The chemical problem at this site on ribonuclease VapC is that aromatic and aliphatic side chains, mostly on helices, sit among arginines and acidic residues. A binder has to cover the nonpolar surface while giving the nearby charges either a partner or access to water.

Target sequence: MILADTSVWIDHFRQVDAELRTIIEHDRLLCHPAVVGELALGSLRDRERVITFLAAQRQAFVATHDEVMTMIDRHGIFSMGIGYTDAHLLASILLDRRAALWTKDKRLQAAAEKAGASLHKPAHPRN

Starting nanobody (VHH): QVQLVESGGGVVQPGRSLRLSCAASGFTFSYGWSGWYRQAPGKQRELVASIITGSGRTNYADSVKGRFTISRDNSKNTMYLQMNSLKPEDTAVYYCAKLLFVEGGGETYWGQGTQVTVSS

Predicted starting complex, target first:
Amino acid sequence: MILADTSVWIDHFRQVDAELRTIIEHDRLLCHPAVVGELALGSLRDRERVITFLAAQRQAFVATHDEVMTMIDRHGIFSMGIGYTDAHLLASILLDRRAALWTKDKRLQAAAEKAGASLHKPAHPRN
Amino acid sequence: QVQLVESGGGVVQPGRSLRLSCAASGFTFSYGWSGWYRQAPGKQRELVASIITGSGRTNYADSVKGRFTISRDNSKNTMYLQMNSLKPEDTAVYYCAKLLFVEGGGETYWGQGTQVTVSS
């Protein structure tokens, strides 16, 4: 299962990503409510159908605030330039050993490696 | 060119069943995300059921879960909605739809719709 962050979705809406399309079509996509929320604040063509699609996909396990705070402290992933949404994505990956994070943000990649969260390595990186 | 054609609507009594069909041309149901929507008079169009046509994974609105079943037949390039235990509140025009991702977000292709009326 592949959890795509907001950066991956924004790039997909700028230029359709063939790997993300394949992940969707083979039911490997994992959606996080925080990512859906960030996308919902943006300008999207056919916004209602896109949001409905994301809500209908497999949903990531969502860590509690206390679990996220414990993860941040335990792995020392503070002062790395990641946001609270990013920390939630890492916590979801650590809660689900079959999930891997796909992000284009190098700071989030570094935090994932430090926390031992699995990263998806795309076949054709765009950044 | 993408085209979707619904059929199988009609007038039925409560508790009865109908099967809707959606024949596709210009793409195959073997890939992408497709679904059935419905629109009752004076209401917004709502998602009823969806399928990831590559894997066949389905999802349902709470109001129809356990009563409706979405499926596909790739050999006929056709998507189906089996509607069991029909209720008057299921009365609507039913549309099949295909979502494609395009620059800036999505684009949805719709059929013309088929009327389902559940009444005595």

Residues are numbered sequentially along each chain, without an antibody numbering scheme. All structures and substitution effects here come from computational prediction, and none is measured.

## Variant 1: G106V

With G106V in CDR3, the binder is predicted to underperform the starting design by a wide margin. Gly106 makes a backbone-to-backbone hydrogen bond with target Arg45, whereas the valine variant has no reliable bound structure. A branched side chain may be hard to fit where the two backbones meet.

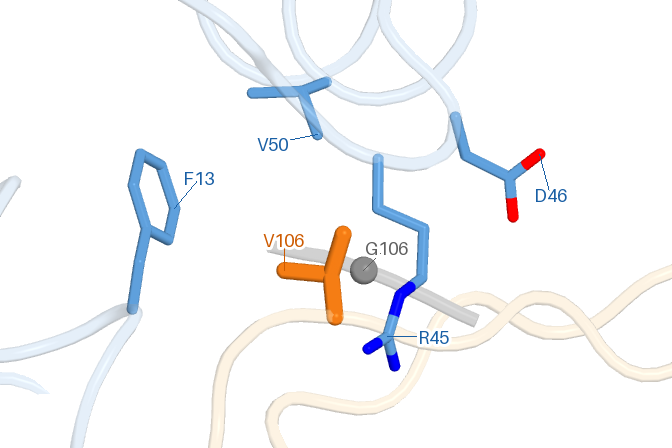
G106V near target Phe13, Arg45, Asp46 and Val50, with the old side chain gray, the new one orange and target residues blue. Only one of the repeated predictions is pictured each time, with dashes for its possible hydrogen bonds; the description keeps to bonds found in a majority of the models.

## Variant 2: W33D

Predicted binding, given W33D in CDR1, drops. Aspartate still touches target Phe53, as tryptophan does, and binder Tyr31 gains a hydrogen bond to target His12. That apparently cannot repay replacing a broad ring with a small charged group beside an aromatic residue.

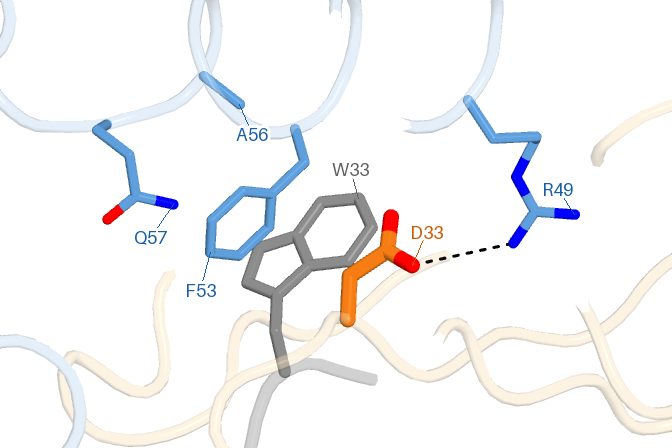
W33D with target Arg49, Phe53, Ala56 and Gln57.

## Variant 3: Y31F, W33L and G106A

After Y31F, W33L and G106A, the binder is expected to hold the target far more loosely than the starting design does. Originally, Tyr31 lies against target Arg21 and Glu25, Trp33 against target Phe53, and Gly106 bonds to target Arg45. The variant cannot be placed with confidence, and no single substitution can be blamed.

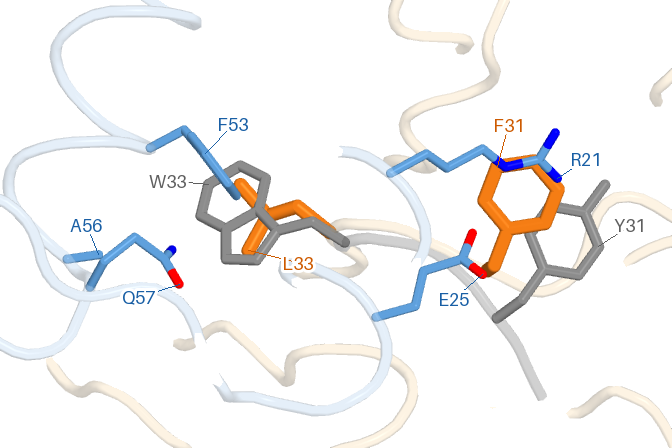
Y31F and W33L laid onto the earlier design's pose, near target Arg21, Glu25 and Phe53.

## Variant 4: G105A

G105A modifies CDR3, and computed affinity falls sharply. Gly105 only grazes target Phe13, Leu44, Arg45 and Val50, yet adding a methyl group leaves no convincing complex. Glycine may matter here for its small size or the backbone angles it permits.

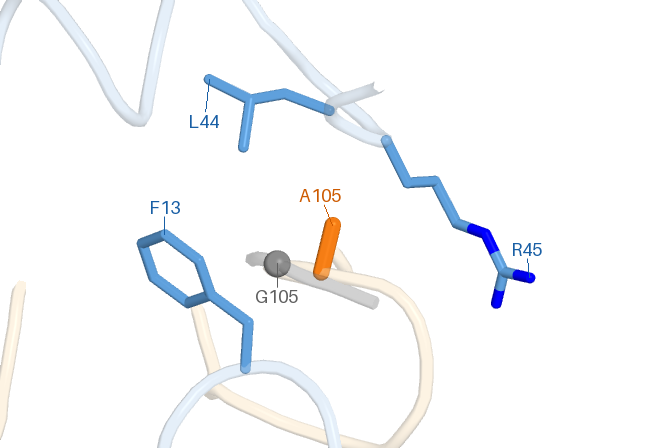
G105A beside target Phe13, Leu44 and Arg45.

## Variant 5: G105V

G105V makes predicted binding much weaker. Glycine's light contacts again give way to an uncertain placement. With both alanine and valine faring badly, this part of CDR3 probably has little tolerance for a side chain.

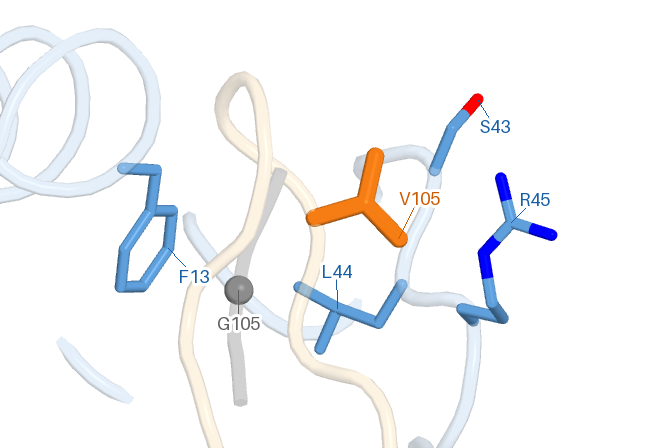
G105V beside target Phe13, Ser43, Leu44 and Arg45.

## Variant 6: F101S

Predicted affinity for the F101S variant goes down steeply. Phe101 in CDR3 nestles among target Trp9, His12, Phe13 and Phe53, and with serine no dependable binding mode emerges. A small polar group presumably cannot fill this aromatic cluster.

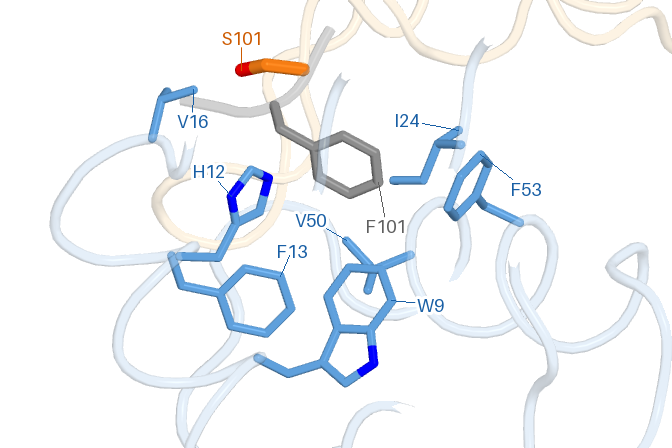
F101S among target Trp9, His12, Phe13 and Phe53.

## Variant 7: G106A

With G106A alone, the binder is predicted to outperform the starting design, and it becomes the current lead. Ala106 keeps the backbone bond to target Arg45, while binder Thr108 loses its backbone bond to target Asp46, so the contacts do not explain the gain. The position seems to accept a methyl group but not valine's bulk. Variant 3's loss therefore probably involves its CDR1 substitutions.

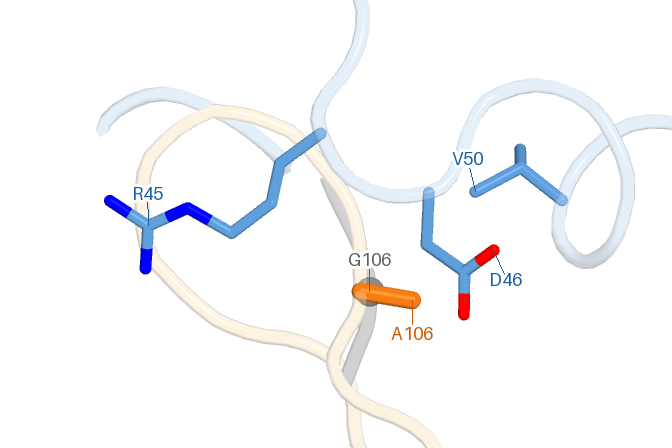
G106A near target Arg45, Asp46 and Val50.

## Variant 8: W33I

Given W33I, modelled binding drops far below that of the current lead. There, Trp33 spans target Thr52, Phe53 and Ala56, while the isoleucine variant has no trustworthy placement. Hydrophobicity alone seems insufficient, which suggests that the indole's shape matters.

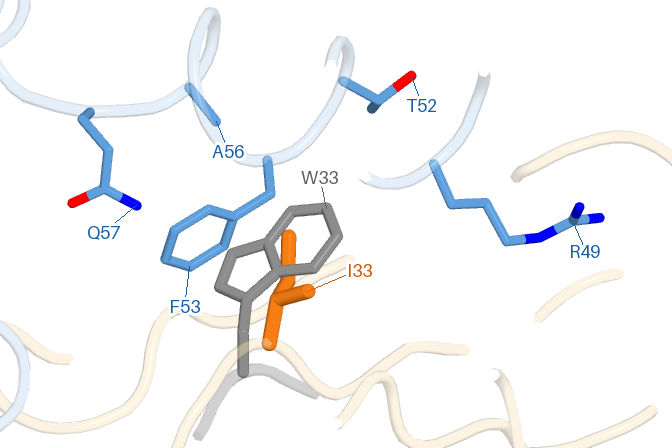
W33I with target Thr52, Phe53 and Ala56.

## Variant 9: S55R

After S55R in CDR2, the predicted grip on the target is much looser than the current lead's. Ser55 pairs its backbone with that of target Glu25 and rests against target His26. Arginine may be too bulky for this close approach despite the nearby acids, though its modelled complex is too uncertain to tell.

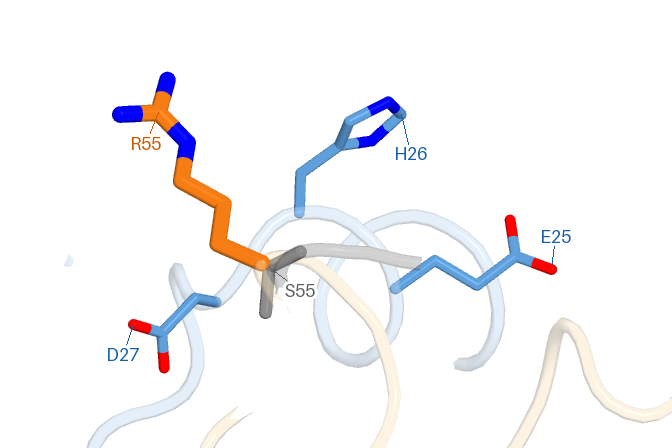
S55R beside target Glu25, His26 and Asp27.

## Variant 10: F29G

F29G alters CDR1, and predicted affinity falls. Neither residue makes a lasting target contact, but binder Tyr31 loses its packing against target Arg21 and Glu25, and binder Gly32 loses its backbone bond to that glutamate. Phe29 probably supports the loop shape that presents these neighbours.

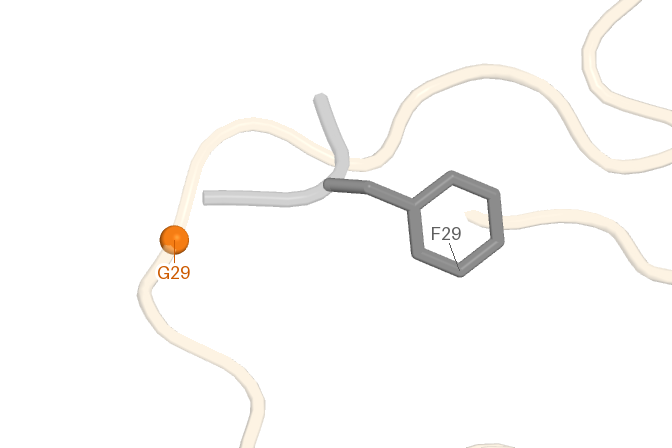
F29G, with the old binder laid onto the new pose and no target residue close enough to draw.

## Variant 11: T28D, F29G and G32I

Together, T28D, F29G and G32I make predicted binding stronger, and all three enter the current lead. Ile32 trades glycine's backbone bond for packing against target Arg21, Ile24 and Glu25. The backbones of binder Gly29 and Ser30 now bond to target Arg21, and binder Phe101 reaches target Ile24. Binder Tyr31 loses its packing, binder Gly54 loses a bond to target Glu25, and Asp28 has no steady partner.

Since F29G alone is unfavourable, its effect seems to depend on its neighbours, perhaps through a rearranged CDR1.

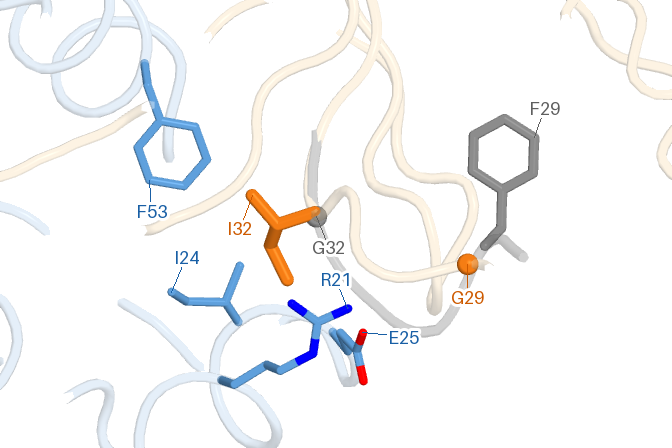
G32I and F29G with target Arg21, Ile24, Glu25 and Phe53.

## Variant 12: S30Y

Predicted affinity for the S30Y variant goes down markedly. Serine's backbone bond to target Arg21 gives way to tyrosine packing against target His12, Val16 and Arg21. Meanwhile, binder Ile32 leaves its three partners for target Phe53. The large ring may gain its contacts by displacing the rest of CDR1.

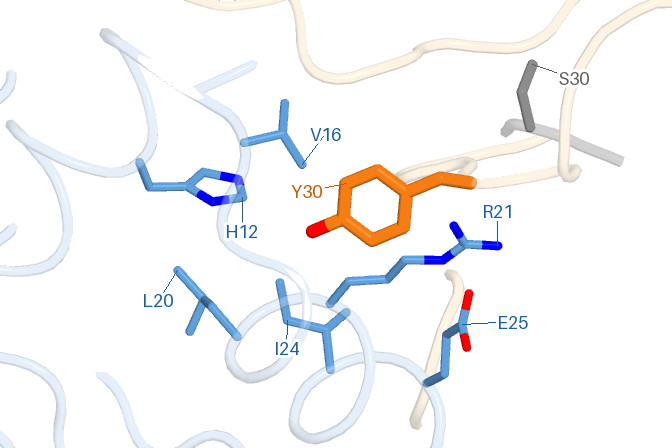
S30Y near target His12, Val16 and Arg21.

## Variant 13: N59L, G104S and E107A

With N59L, G104S and E107A, the binder is predicted to fall far short of the current lead. In CDR2, Leu59 only brushes target Ala56, where asparagine packs. In CDR3, Ser104 hydrogen-bonds to target Arg45 but lacks glycine's backbone pairing with target Phe13 and Arg45, and Ala107 gives up the salt bridge to that arginine. Disrupting this polar network is a plausible cause, although the three effects cannot be separated.

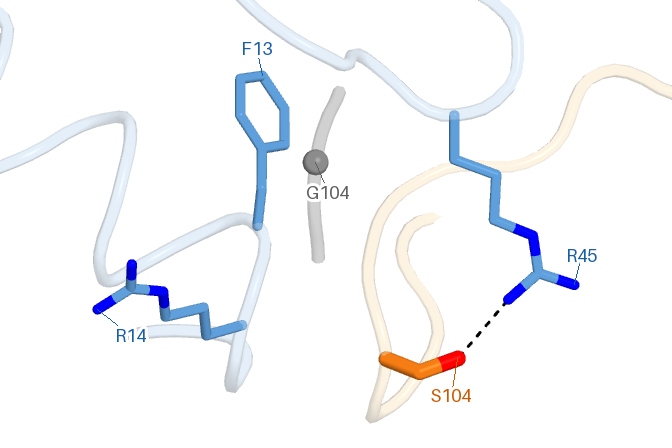
G104S near target Phe13, Arg14 and Arg45, with the old binder laid onto the new pose.

## Variant 14: I32D

Computed binding, given I32D, rises, and this variant becomes the current lead. Isoleucine's packing is replaced by a salt bridge from Asp32 to target Arg21. Pairing that charge appears to outweigh the lost nonpolar contacts, including binder Phe101's with target Ile24.

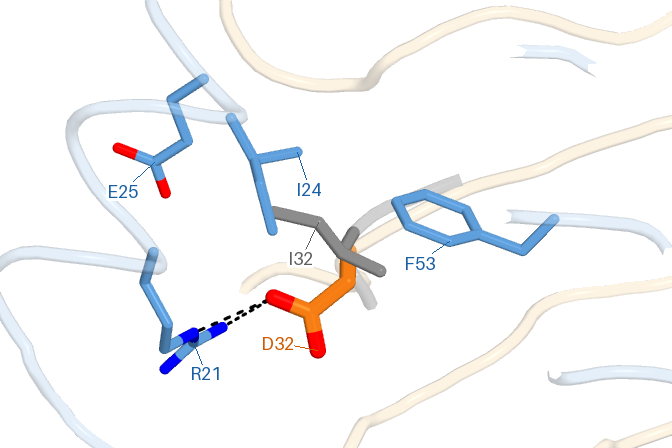
I32D with target Arg21, Ile24, Glu25 and Phe53.

## Variant 15: W33Y

After W33Y, the binder is expected to hold on far more loosely than the current lead. Tyrosine keeps tryptophan's contact with target Phe53 but loses target Thr52, and binder Ser55 comes off target Hi​s26. Even another aromatic seems a poor replacement for the indole. The contacts do not explain why aspartate, in the starting background, costs less.

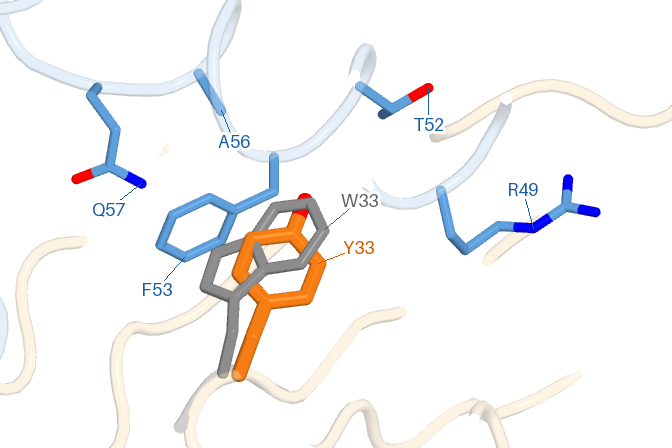
W33Y with target Thr52, Phe53 and Ala56.

## Variant 16: D32E, N59M and T108E

D32E, N59M and T108E modify all three CDRs, and modelled affinity falls a long way. Glu32 lies against target Phe53 instead of pairing with target Arg21, and Met59 loses the contact with target Ala56. Thr108's hydrogen bond to target Asp46 is gone, and Glu108 forms a salt bridge with target Arg49 while bringing a negative charge close to that aspartate. Binder Trp33 also leaves target Thr52 and Phe53. Any of these losses could outweigh the new bridge.

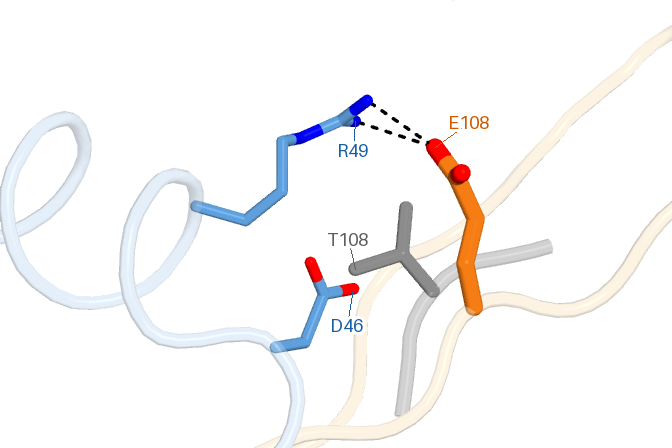
T108E beside target Asp46 and Arg49.

## Variant 17: R57L

R57L in CDR2 makes predicted binding much weaker. Arg57 forms a salt bridge with target Asp27 and a hydrogen bond to the backbone of target Ala56, while leucine merely rests against target Gln57 and Arg58. Those polar bonds seem worth more than relief from the like charge of target Arg58.

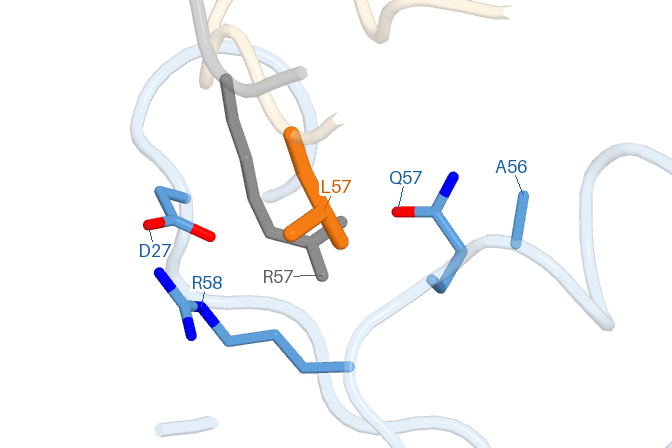
R57L near target Asp27, Ala56, Gln57 and Arg58.

## What the predictions favour

The best design is variant 14, which carries T28D, F29G, G32D and G106A relative to the start. It is predicted to bind far better than the starting design, with a confidently modelled interface.

Final sequence: QVQLVESGGGVVQPGRSLRLSCAASGFDGSYDWSGWYRQAPGKQRELVASIITGSGRTNYADSVKGRFTISRDNSKNTMYLQMNSLKPEDTAVYYCAKLLFVEGGAETYWGQGTQVTVSS

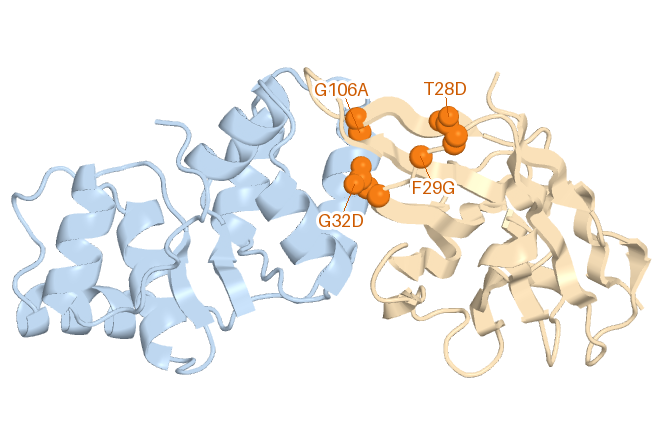
The final complex, with the target pale blue, the binder pale orange and side chains that differ from the start as orange spheres.

The predictions favour two aromatic anchors on the binder: Phe101 in the target's aromatic cluster, and Trp33 across target Thr52 and Phe53. Around them, they favour matched charges, with binder Asp32, Arg57 and Glu107 facing target Arg21, Asp27 and Arg45 respectively, although Glu107 is never changed alone.

Where the backbones approach, small binder residues do best: Ser55, Gly105, Ala106 and probably Gly104. The substitutions to avoid are those that add bulk there or at binder position 30, replace either anchor, or remove Arg57's polar bonds. Gly29 is favoured only alongside the other CDR1 changes, so that loop is best judged as a unit.